# Editing a minibinder against release factor glutamine methyltransferase

The target was release factor glutamine methyltransferase from Elusimicrobiota.

Target sequence: MPTISHVLQGAVQRLEAAGSDEPQANAQWLLAHVLGVSRTWVLANGGEPFPADKEALFSRLLARKEAGEPLSHIVGMQPFCGLDIRVTPDVLTPRPETEELVERCAAQFERQGRYTFLDMCTGSGCIAVALANKFPNAAVLAVDISAAALRVAQENARLHRVDTRIQFLQSDLWENVMGTFDLIISNPPYIPTAQLAGLTREVKHEPRLALDGGEDGYAVTRPLCEAADGYLNPGGLLALELCQGQPWPLARGLMEIGWKAEVKKDIFNIERFVFARRK

Starting minibinder: MQTREEALRRFFEALKEAARKELGKEAKEVVEEAQRIMPYSRSAEDLLARLLERFRDNFKVARFLRSLQ

Predicted starting complex, target first:
């Protein structure tokens, strides 16, 4: 009878041979999913026998991962800010960098404060749901151009019992947005169109609309920022995730039109975030 | 058949290896705390929960620990 460790080692070898990113972590998460246990349990219980009645399911799911399907699509969810976020091919899988954006923003607000927050380009709703969960007295507007994405986001709000404090709006950026906000937070599509072809197999399973930032990467970010001043309450914060090379040009452009803007690095020391306030 | 103590030690060794790869200098503090609280932990999951509470204000460490859940 093979043990958990034996099965895990075999799965890691297959994912390595297939060119999968993070084959050890992905094998552990996939095995945990199949067994109905935590990843912690898998790491602690390598000596336990692998249940024979799970072999067919594990083999089938492992083959999907070998073919390049994102783990989040295979298991149907992604952990984000301590919450399980449902994902489908209609939305971008929540990223670790985006968790960091949320945490940095959250640190600037009081837990019990009465705020209005805007999550622009909400996708799965992960930012909106995380903020509503962290701030019980906040109201959130979650905006996306994709009706399909908004259906996923609405389900996530319901699953985490924050749906009564999040309003969902289909809009092309500001077109249908009304009101003013204490925080405008966004992980917008920022990848230059020509660079989309070079993305990994896993990323190519995600909707192009969530990735494509136009020719120079700023096609969504620029108009978002140009109108943002009109939607902020006094002292309000604009917070963006971007890729390397984008934060400083954007921050400088904001400062030229009167914003106080900062560029911040992520935990891997990559310039990733722009935080801006009007004076 | 694996004892509680054996499961905790397997998890601890996995934690030590992962922390060394992902946390750099901060790995030492996490590993020392894990060693200190292991006798009070009911399971690997309980040990991880205690570590998450201890390091809740350290974003990098907390994110790492959550990845092991």
């Amino acid at each position: 009878m093979p043990t958990i460790s034996h099965v895990l080692q075999g799965a890691v070898q297959r994912l390595e041979a297939a060119g999968s990113d993070e084959p050890q972590a992905n094998a552990q998460w996939l095995l945990a999913h199949v067994l109905g246990v935590s990843r912690t349990w898998v790491l602690a219980n390598g000596g336990e026998p692998f249940p024979a009645d799970k072999e067919a399911l594990f083999s089938r799911l492992l083959a999907r991962k070998e073919a390049g399907e994102p783990l989040s699509h295979i298991v149907g969810m992604q952990p984000f800010c301590g919450l399980d976020i449902r994902v489908t091919p209609d939305v971008l899988t929540p990223r670790p960098e985006t968790e960091e954006l949320v945490e940095r923003c959250a640190a600037q607000f009081e837990r019990q404060g009465r705020y209005t927050f805007l999550d622009m380009c909400t996708g799965s709703g992960c930012i909106a749901v995380a903020l509503a969960n962290k701030f019980p007295n906040a109201a959130v507007l979650a905006v996306d151009i994709s009706a399909a994405a908004l259906r996923v986001a609405q389900e996530n709000a319901r699953l985490h019992r924050v749906d009564t404090r999040i309003q969902f709006l289909q809009s092309d950026l500001w077109e249908n947005v009304m009101g003013t906000f204490d925080l405008i937070i966004s992980n917008p599509p920022y990848i230059p169109t020509a660079q989309l072809a070079g993305l990994t197999r896993e990323v190519k399973h995600e909707p192009r609309l969530a990735l494509d930032g136009g020719e120079d990467g700023y096609a969504v970010t620029r108009p978002l920022c140009e109108a943002a001043d009109g939607y902020l309450n006094p002292g309000g914060l604009l917070a963006l995730e971007l890729c390397q090379g984008q934060p400083w040009p954007l921050a400088r452009g904001l400062m030229e039109i009167g914003w106080k803007a900062e560029v911040k690095k992520d935990i891997f020391n990559i310039e990733r975030f722009v935080f801006a306030r009007r004076k | 058949m694996q004892t509680r103590e054996e499961a905790l030690r397997r998890f601890f060794e996995a934690l030590k290896e992962a922390a060394r790869k992902e946390l750099g200098k901060e790995a030492k503090e996490v590993v020392e705390e894990a060693q200190r609280i292991m006798p009070y932990s009911r399971s690997a999951e309980d040990l991880l929960a205690r570590l998450l509470e201890r390091f809740r204000d350290n974003f990098k460490v907390a994110r790492f620990l959550r990845s092991l859940q």

All structures and binding effects described here were computed, and none was measured.

## E45→S

The first variant shortened E45, in the binder's third helix, to serine. The glutamate had rested against target T40.

The replacement was predicted to diminish binding sharply, and the starting design remained the parent sequence. The variant could not be placed reliably on the target. Serine may simply have been too short to cover T40.

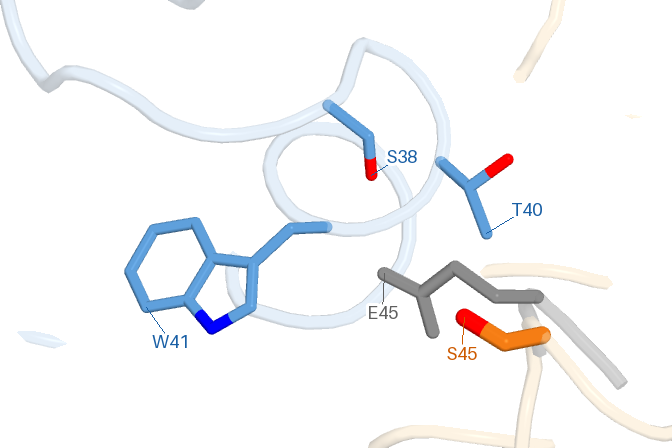
E45→S near target S38, T40 and W41, with the old side chain in gray, the new one in orange and target residues in blue. Here and below, any dashes link polar atoms that lie close in one sampled model; the description keeps to bonds found in a majority of the models.

## L68→V

Binder L68, at the end of the fourth helix, became valine. The leucine had used its backbone to hydrogen-bond with target T40.

Predicted binding fell steeply, with no dependable bound arrangement, so leucine stayed. Valine offers the same backbone groups, but it branches close to the main chain and is less comfortable in a helix. It may have disturbed the geometry that presented those groups to T40.

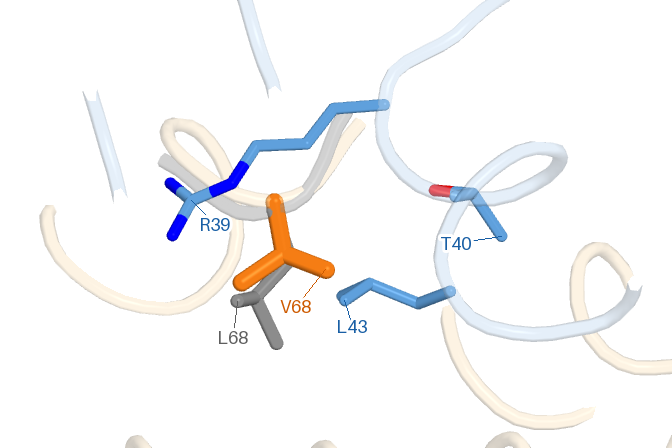
L68→V beside target R39, T40 and L43.

## A18→E

In the binder's first helix, A18 had made no consistent contact with the target. This variant replaced it with glutamate.

The change was predicted to boost binding greatly, and the variant became the parent sequence. E18 only grazed target Q24 and R39. A negative charge near the arginine plausibly added attraction, although such light contacts did not fully explain so large a gain.

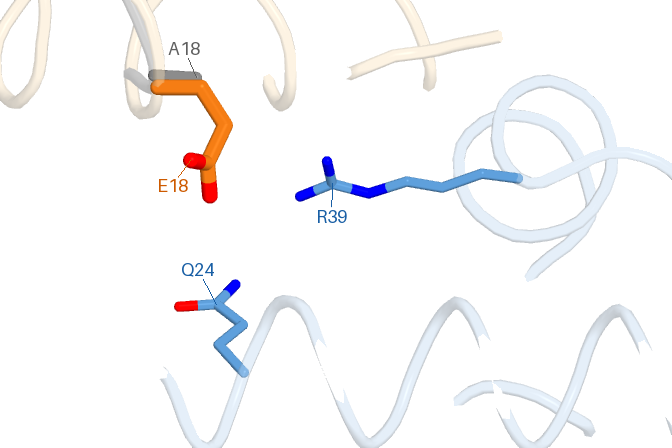
A18→E with target Q24 and R39.

## F11→L and K60→E

Binder F11, in the first helix, became leucine, while K60, in the fourth, became glutamate. The phenylalanine had lain across target T40, L43 and A44, and the lysine against target I267.

Together they were predicted to diminish binding severely, and neither was kept. No trustworthy complex emerged. Leucine may have covered less surface than the ring, or the new negative charge may have been unwelcome near the target's acidic patch around E99 and E103. The pairing left both explanations open.

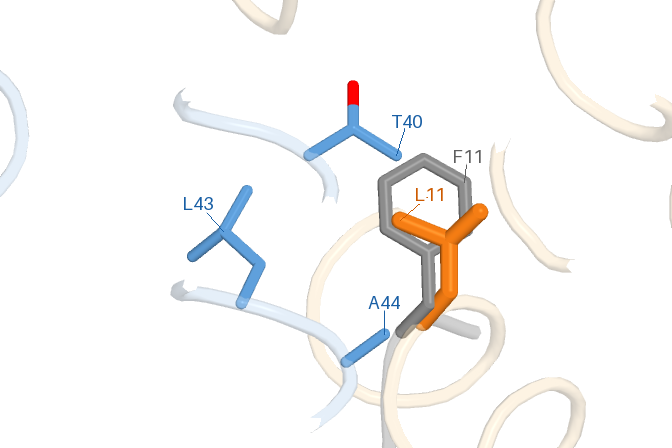
F11→L against target T40, L43 and A44.

## Q69→L

The binder's C-terminal residue, Q69, had formed a backbone-to-backbone hydrogen bond with target R39. Here it became leucine.

This variant was predicted to diminish binding and was set aside. L69 merely brushed target S38, R39 and T40, and the backbone bond was gone, though binder E18 gained a salt bridge with R39. A greasy side chain may have been a poor match for this polar edge of the interface.

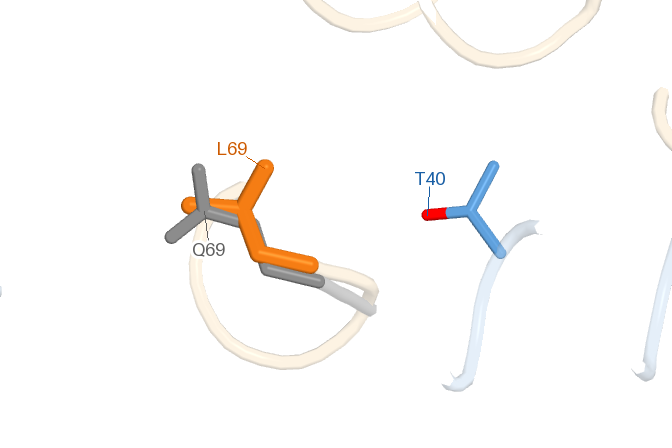
Q69→L next to target T40.

## I37→V

I37, in the binder's second helix, had no lasting contact with the target. Replacing it with valine trimmed away one carbon.

Predicted binding was essentially unchanged, and the parent sequence kept isoleucine. Valine did not engage the target either, so this conservative change was probably too far from the interface to matter.

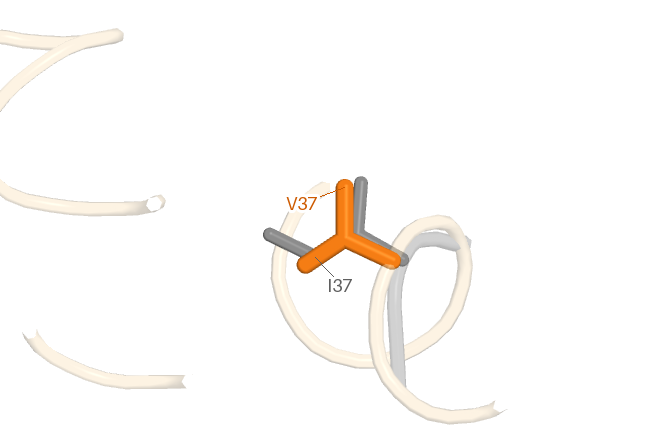
I37→V, with no target residue near enough to be shown.

## E18→F and A44→L

This variant put phenylalanine at binder position 18 and leucine at binder position 44, in the third helix. E18 had lightly touched target Q24 and R39, while the binder's A44 had skimmed target T40 and the target's own A44.

The pair was predicted to diminish binding heavily and was dropped. With no credible bound structure, the cause was uncertain. Phenylalanine removed a charge that seemed useful near R39, and leucine added bulk where there may have been little room.

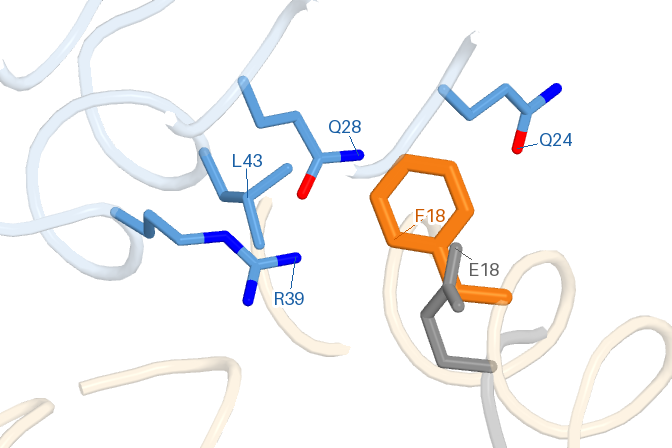
E18→F among target Q24, Q28, R39 and L43.

## M1→S and R10→W

At the binder's N-terminus, M1 became serine, and in the first helix, R10 became tryptophan. The methionine had just reached target E48, and the arginine had leaned on target A44.

Modelled binding held about level, and the replacements were not carried forward. S1 still grazed E48, while W10 spread over target S5, A44, G46 and G47. Binder E18 gained a salt bridge with target R39, but binder A7 lost its contact with target A44. The gains and the loss may have cancelled out.

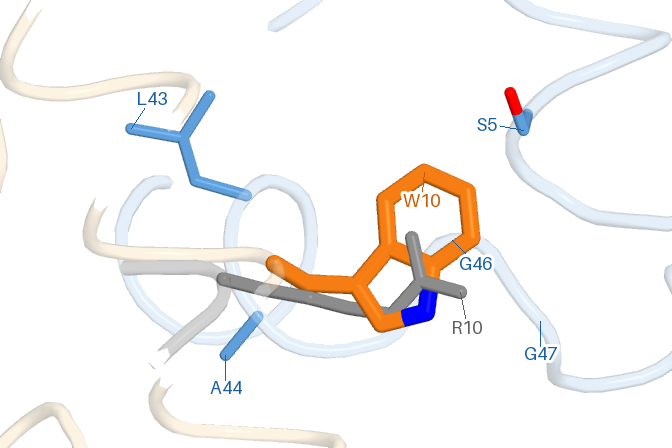
R10→W with target S5, L43, A44, G46 and G47.

## Q2→R and A7→Q

Binder Q2, in the N-terminal loop, became arginine, and A7, in the first helix, became glutamine. Q2 had hydrogen-bonded to target N45, to the backbone of target A44 and, through its own backbone, to target E48. A7 had sat against target A44.

These replacements were predicted to diminish binding by a wide margin, and both were discarded. R2 held no stable contact. Q7 still met A44 and added a hydrogen bond to N45, while binder E18 gained a hydrogen bond to target Q28 and a salt bridge with target R39. Losing the Q2 network plausibly outweighed those additions, though neither replacement was tried alone.

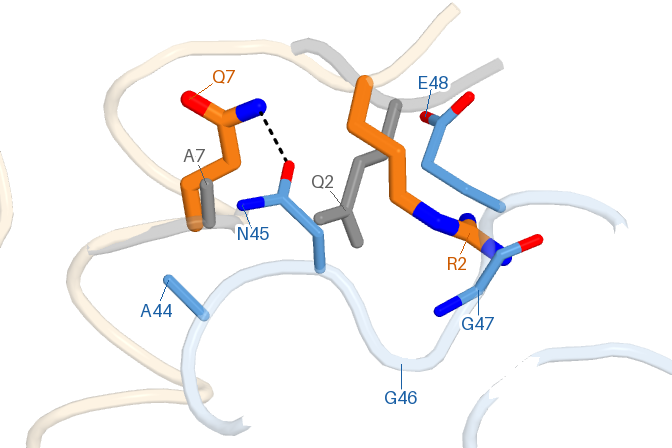
A7→Q and Q2→R along target A44, N45, G46, G47 and E48.

## R10→S

Binder R10, which had rested on target A44, was cut back to serine.

There was little change in predicted binding, and arginine stayed. S10 still reached A44, and binder Q2 picked up hydrogen bonds to the backbone of target G46 and G47. With arginine, tryptophan and serine all appearing in comparable designs, position 10 seemed to demand no particular size or charge.

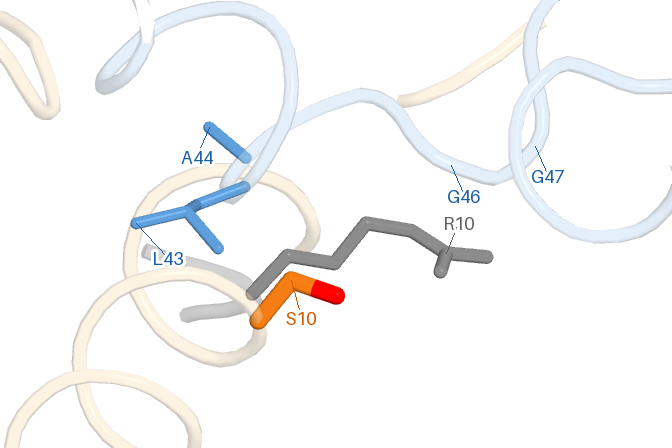
R10→S near target L43, A44, G46 and G47.

## K60→T and L68→A

Both replacements fell in the binder's fourth helix. K60, which had lain against target I267, became threonine, and L68, whose backbone had bonded to target T40, became alanine.

The combination was predicted to diminish binding drastically and was not retained. It yielded no convincing placement on the target. The earlier valine result made the loss of L68 a reasonable suspect, but the shorter threonine could also have lost touch with I267.

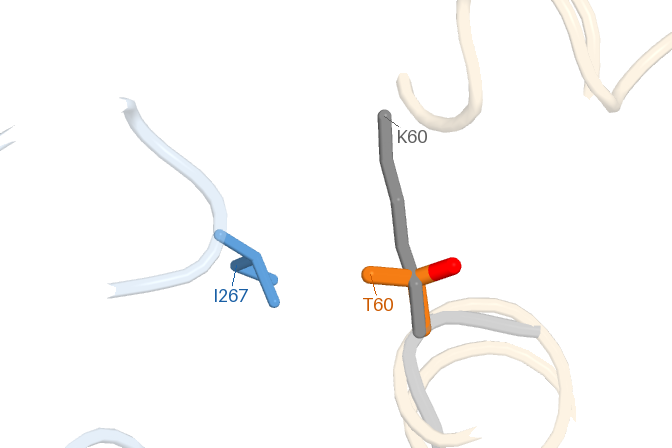
K60→T beside target I267, with the variant overlaid on the parent sequence's pose.

## A44→L

Binder A44 became leucine again, this time alone. The alanine had made only glancing contact with target T40 and A44.

A large drop in predicted binding followed, with no well-defined complex, and alanine was kept. Leucine probably crowded a spot where the third helix came close to the target. This replacement was enough to account for the earlier result with E18→F, leaving that phenylalanine's own effect unknown.

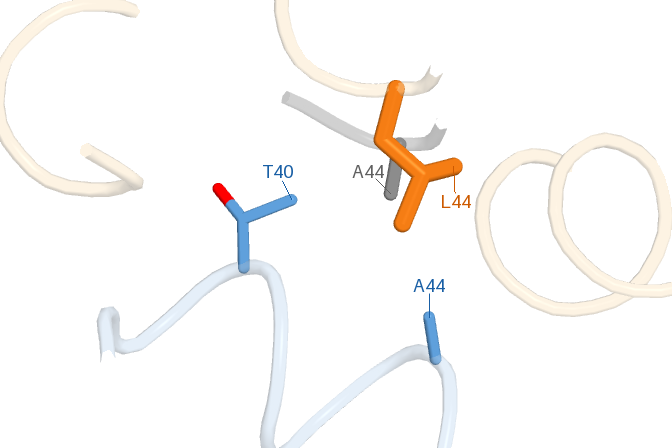
Binder A44→L facing target T40 and A44.

## Q69→Y

Tyrosine replaced the binder's terminal Q69, whose backbone had hydrogen-bonded to that of target R39.

The replacement was predicted to diminish binding, so glutamine remained. Y69 preserved the backbone bond, which meant that the contacts did not explain the loss. Since leucine had also fared worse here, the position may have preferred a flexible polar side chain to a more hydrophobic one.

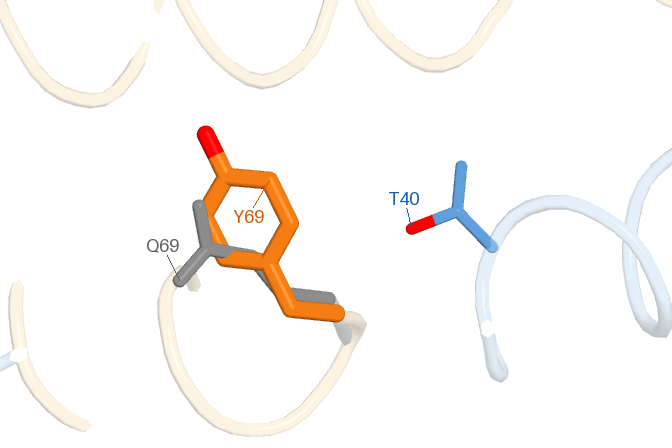
Q69→Y next to target T40.

## F11→N

Binder F11, whose ring had covered target T40, L43 and A44, became asparagine.

On its own, this change was predicted to diminish binding strongly, and it was rejected. The binder's position on the target became uncertain. A small polar amide was probably a poor substitute for a broad nonpolar face over these methyl-bearing residues. A need for that broad face would also fit the earlier variant containing F11→L.

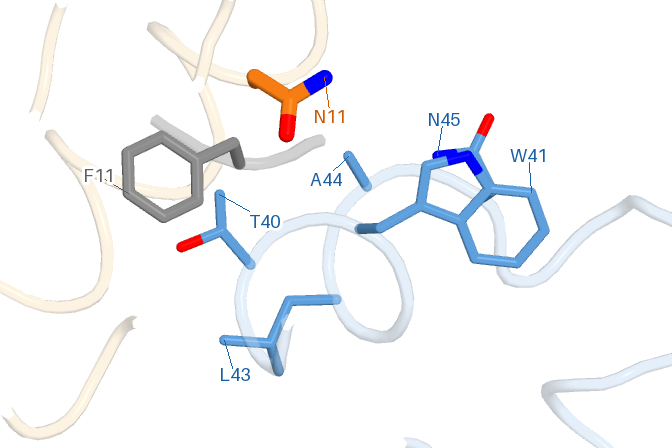
F11→N with target T40, W41, L43, A44 and N45.

## Q2→A and L68→A

Alanine went in near each end of the binder. Q2 had hydrogen-bonded with target A44, N45 and E48, and L68 with target T40.

Predicted binding was greatly diminished, and the parent sequence stood. No reliable structure of the complex was available to show why. Alanine could not make glutamine's side-chain hydrogen bonds, and it may have supported the end of the fourth helix less well than leucine. Either loss could have been responsible.

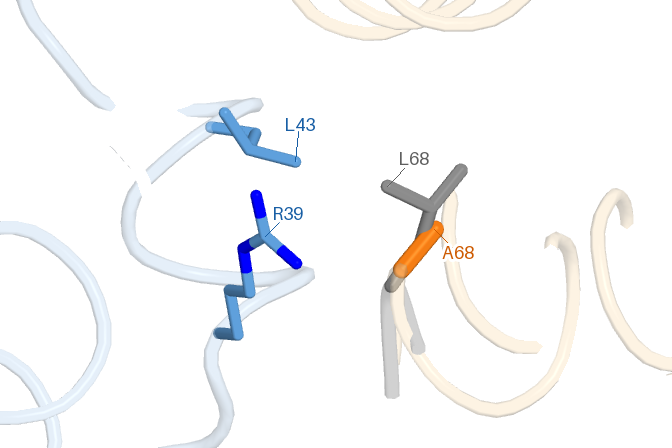
L68→A near target R39 and L43, with the variant superimposed on the parent sequence's pose.

## E22→K and F59→Y

Binder E22, in the first helix, became lysine, and F59, in the fourth, became tyrosine. The glutamate had sat close to a like charge, the target's own E22. The phenylalanine had contacted target E99, E100, E103 and I267.

This pair was predicted to boost binding, and both replacements entered the parent sequence. K22 formed a salt bridge with target E22, while Y59 rested on target E103 and I267. Turning repulsion into attraction was an appealing explanation, but tyrosine's hydroxyl may also have suited its partly polar surroundings. Neither could be credited separately.

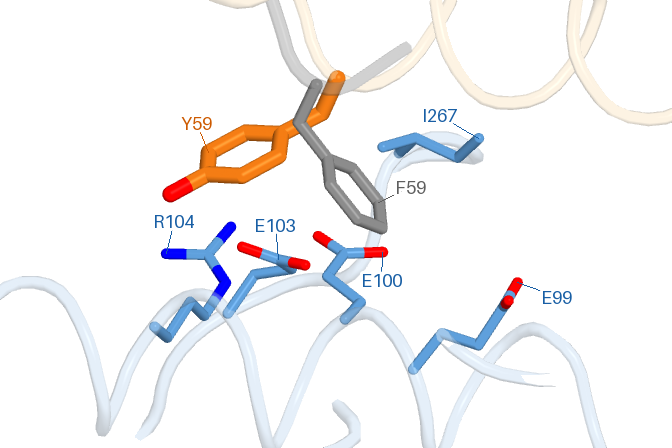
F59→Y among target E99, E100, E103, R104 and I267.

## A7→R and L68→A

Binder A7, which had nestled against target A44, became arginine. Alongside it, binder L68, the backbone partner of target T40, became alanine.

The variant was predicted to diminish binding sharply and was left behind. It had no dependable bound orientation. Arginine may have been too large for the space beside A44, although every variant that replaced L68 had suffered a similarly large loss.

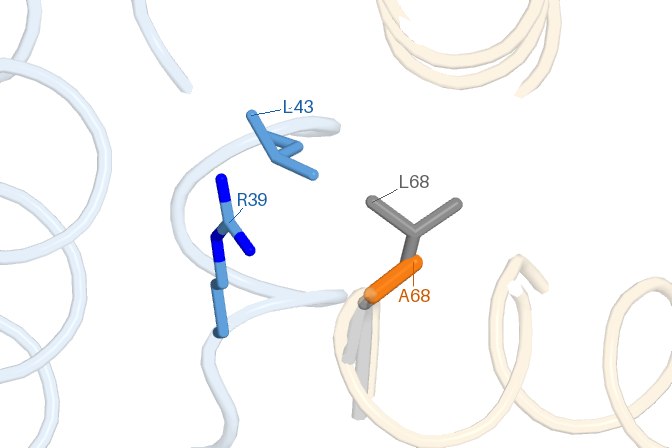
L68→A beside target R39 and L43, with the variant placed in the parent sequence's pose.

## The final design: A18→E, E22→K and F59→Y

The best design carried A18→E, E22→K and F59→Y. It was predicted to bind far better than the starting minibinder, and its interface was modelled with confidence.

Final sequence: MQTREEALRRFFEALKEEARKKLGKEAKEVVEEAQRIMPYSRSAEDLLARLLERFRDNYKVARFLRSLQ

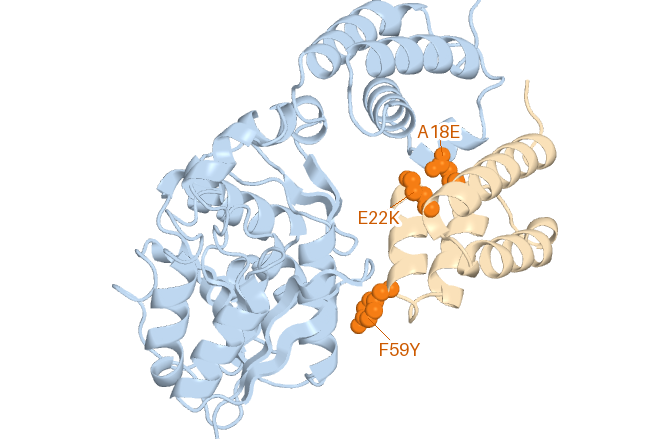
The whole final complex, with the target in pale blue, the binder in pale orange and the side chains that differ from the start as orange spheres.

## What this target wants from a binder

The predictions favored a close fit around target T40, L43 and A44. On the binder, that meant a broad aromatic side chain at position 11, a small one at 44 and glutamate at 45, which in the final design lay against T40 and hydrogen-bonded to target S38. They also favored leucine at 68 and glutamine at 69, where the binder's backbone bonded to target R39 and T40. Side-chain identity mattered there even though the bonds came from the main chain. Binder Q2 and A7 near target A44, and K60 on target I267, looked worth preserving too, though that evidence came only from paired replacements.

Both predicted gains involved matching the target's charges: an acid at binder position 18 near target R39, and a base at 22 opposite target E22, the latter introduced together with tyrosine at 59. Binder positions 10 and 37 tolerated the replacements tried, without benefit.

The predictions argued against small polar residues at binder positions 11 and 45, bulk at 44, shorter side chains at 68 and hydrophobic ones at 69. Extra contacts alone were a poor guide, since several variants gained them with no boost in predicted binding.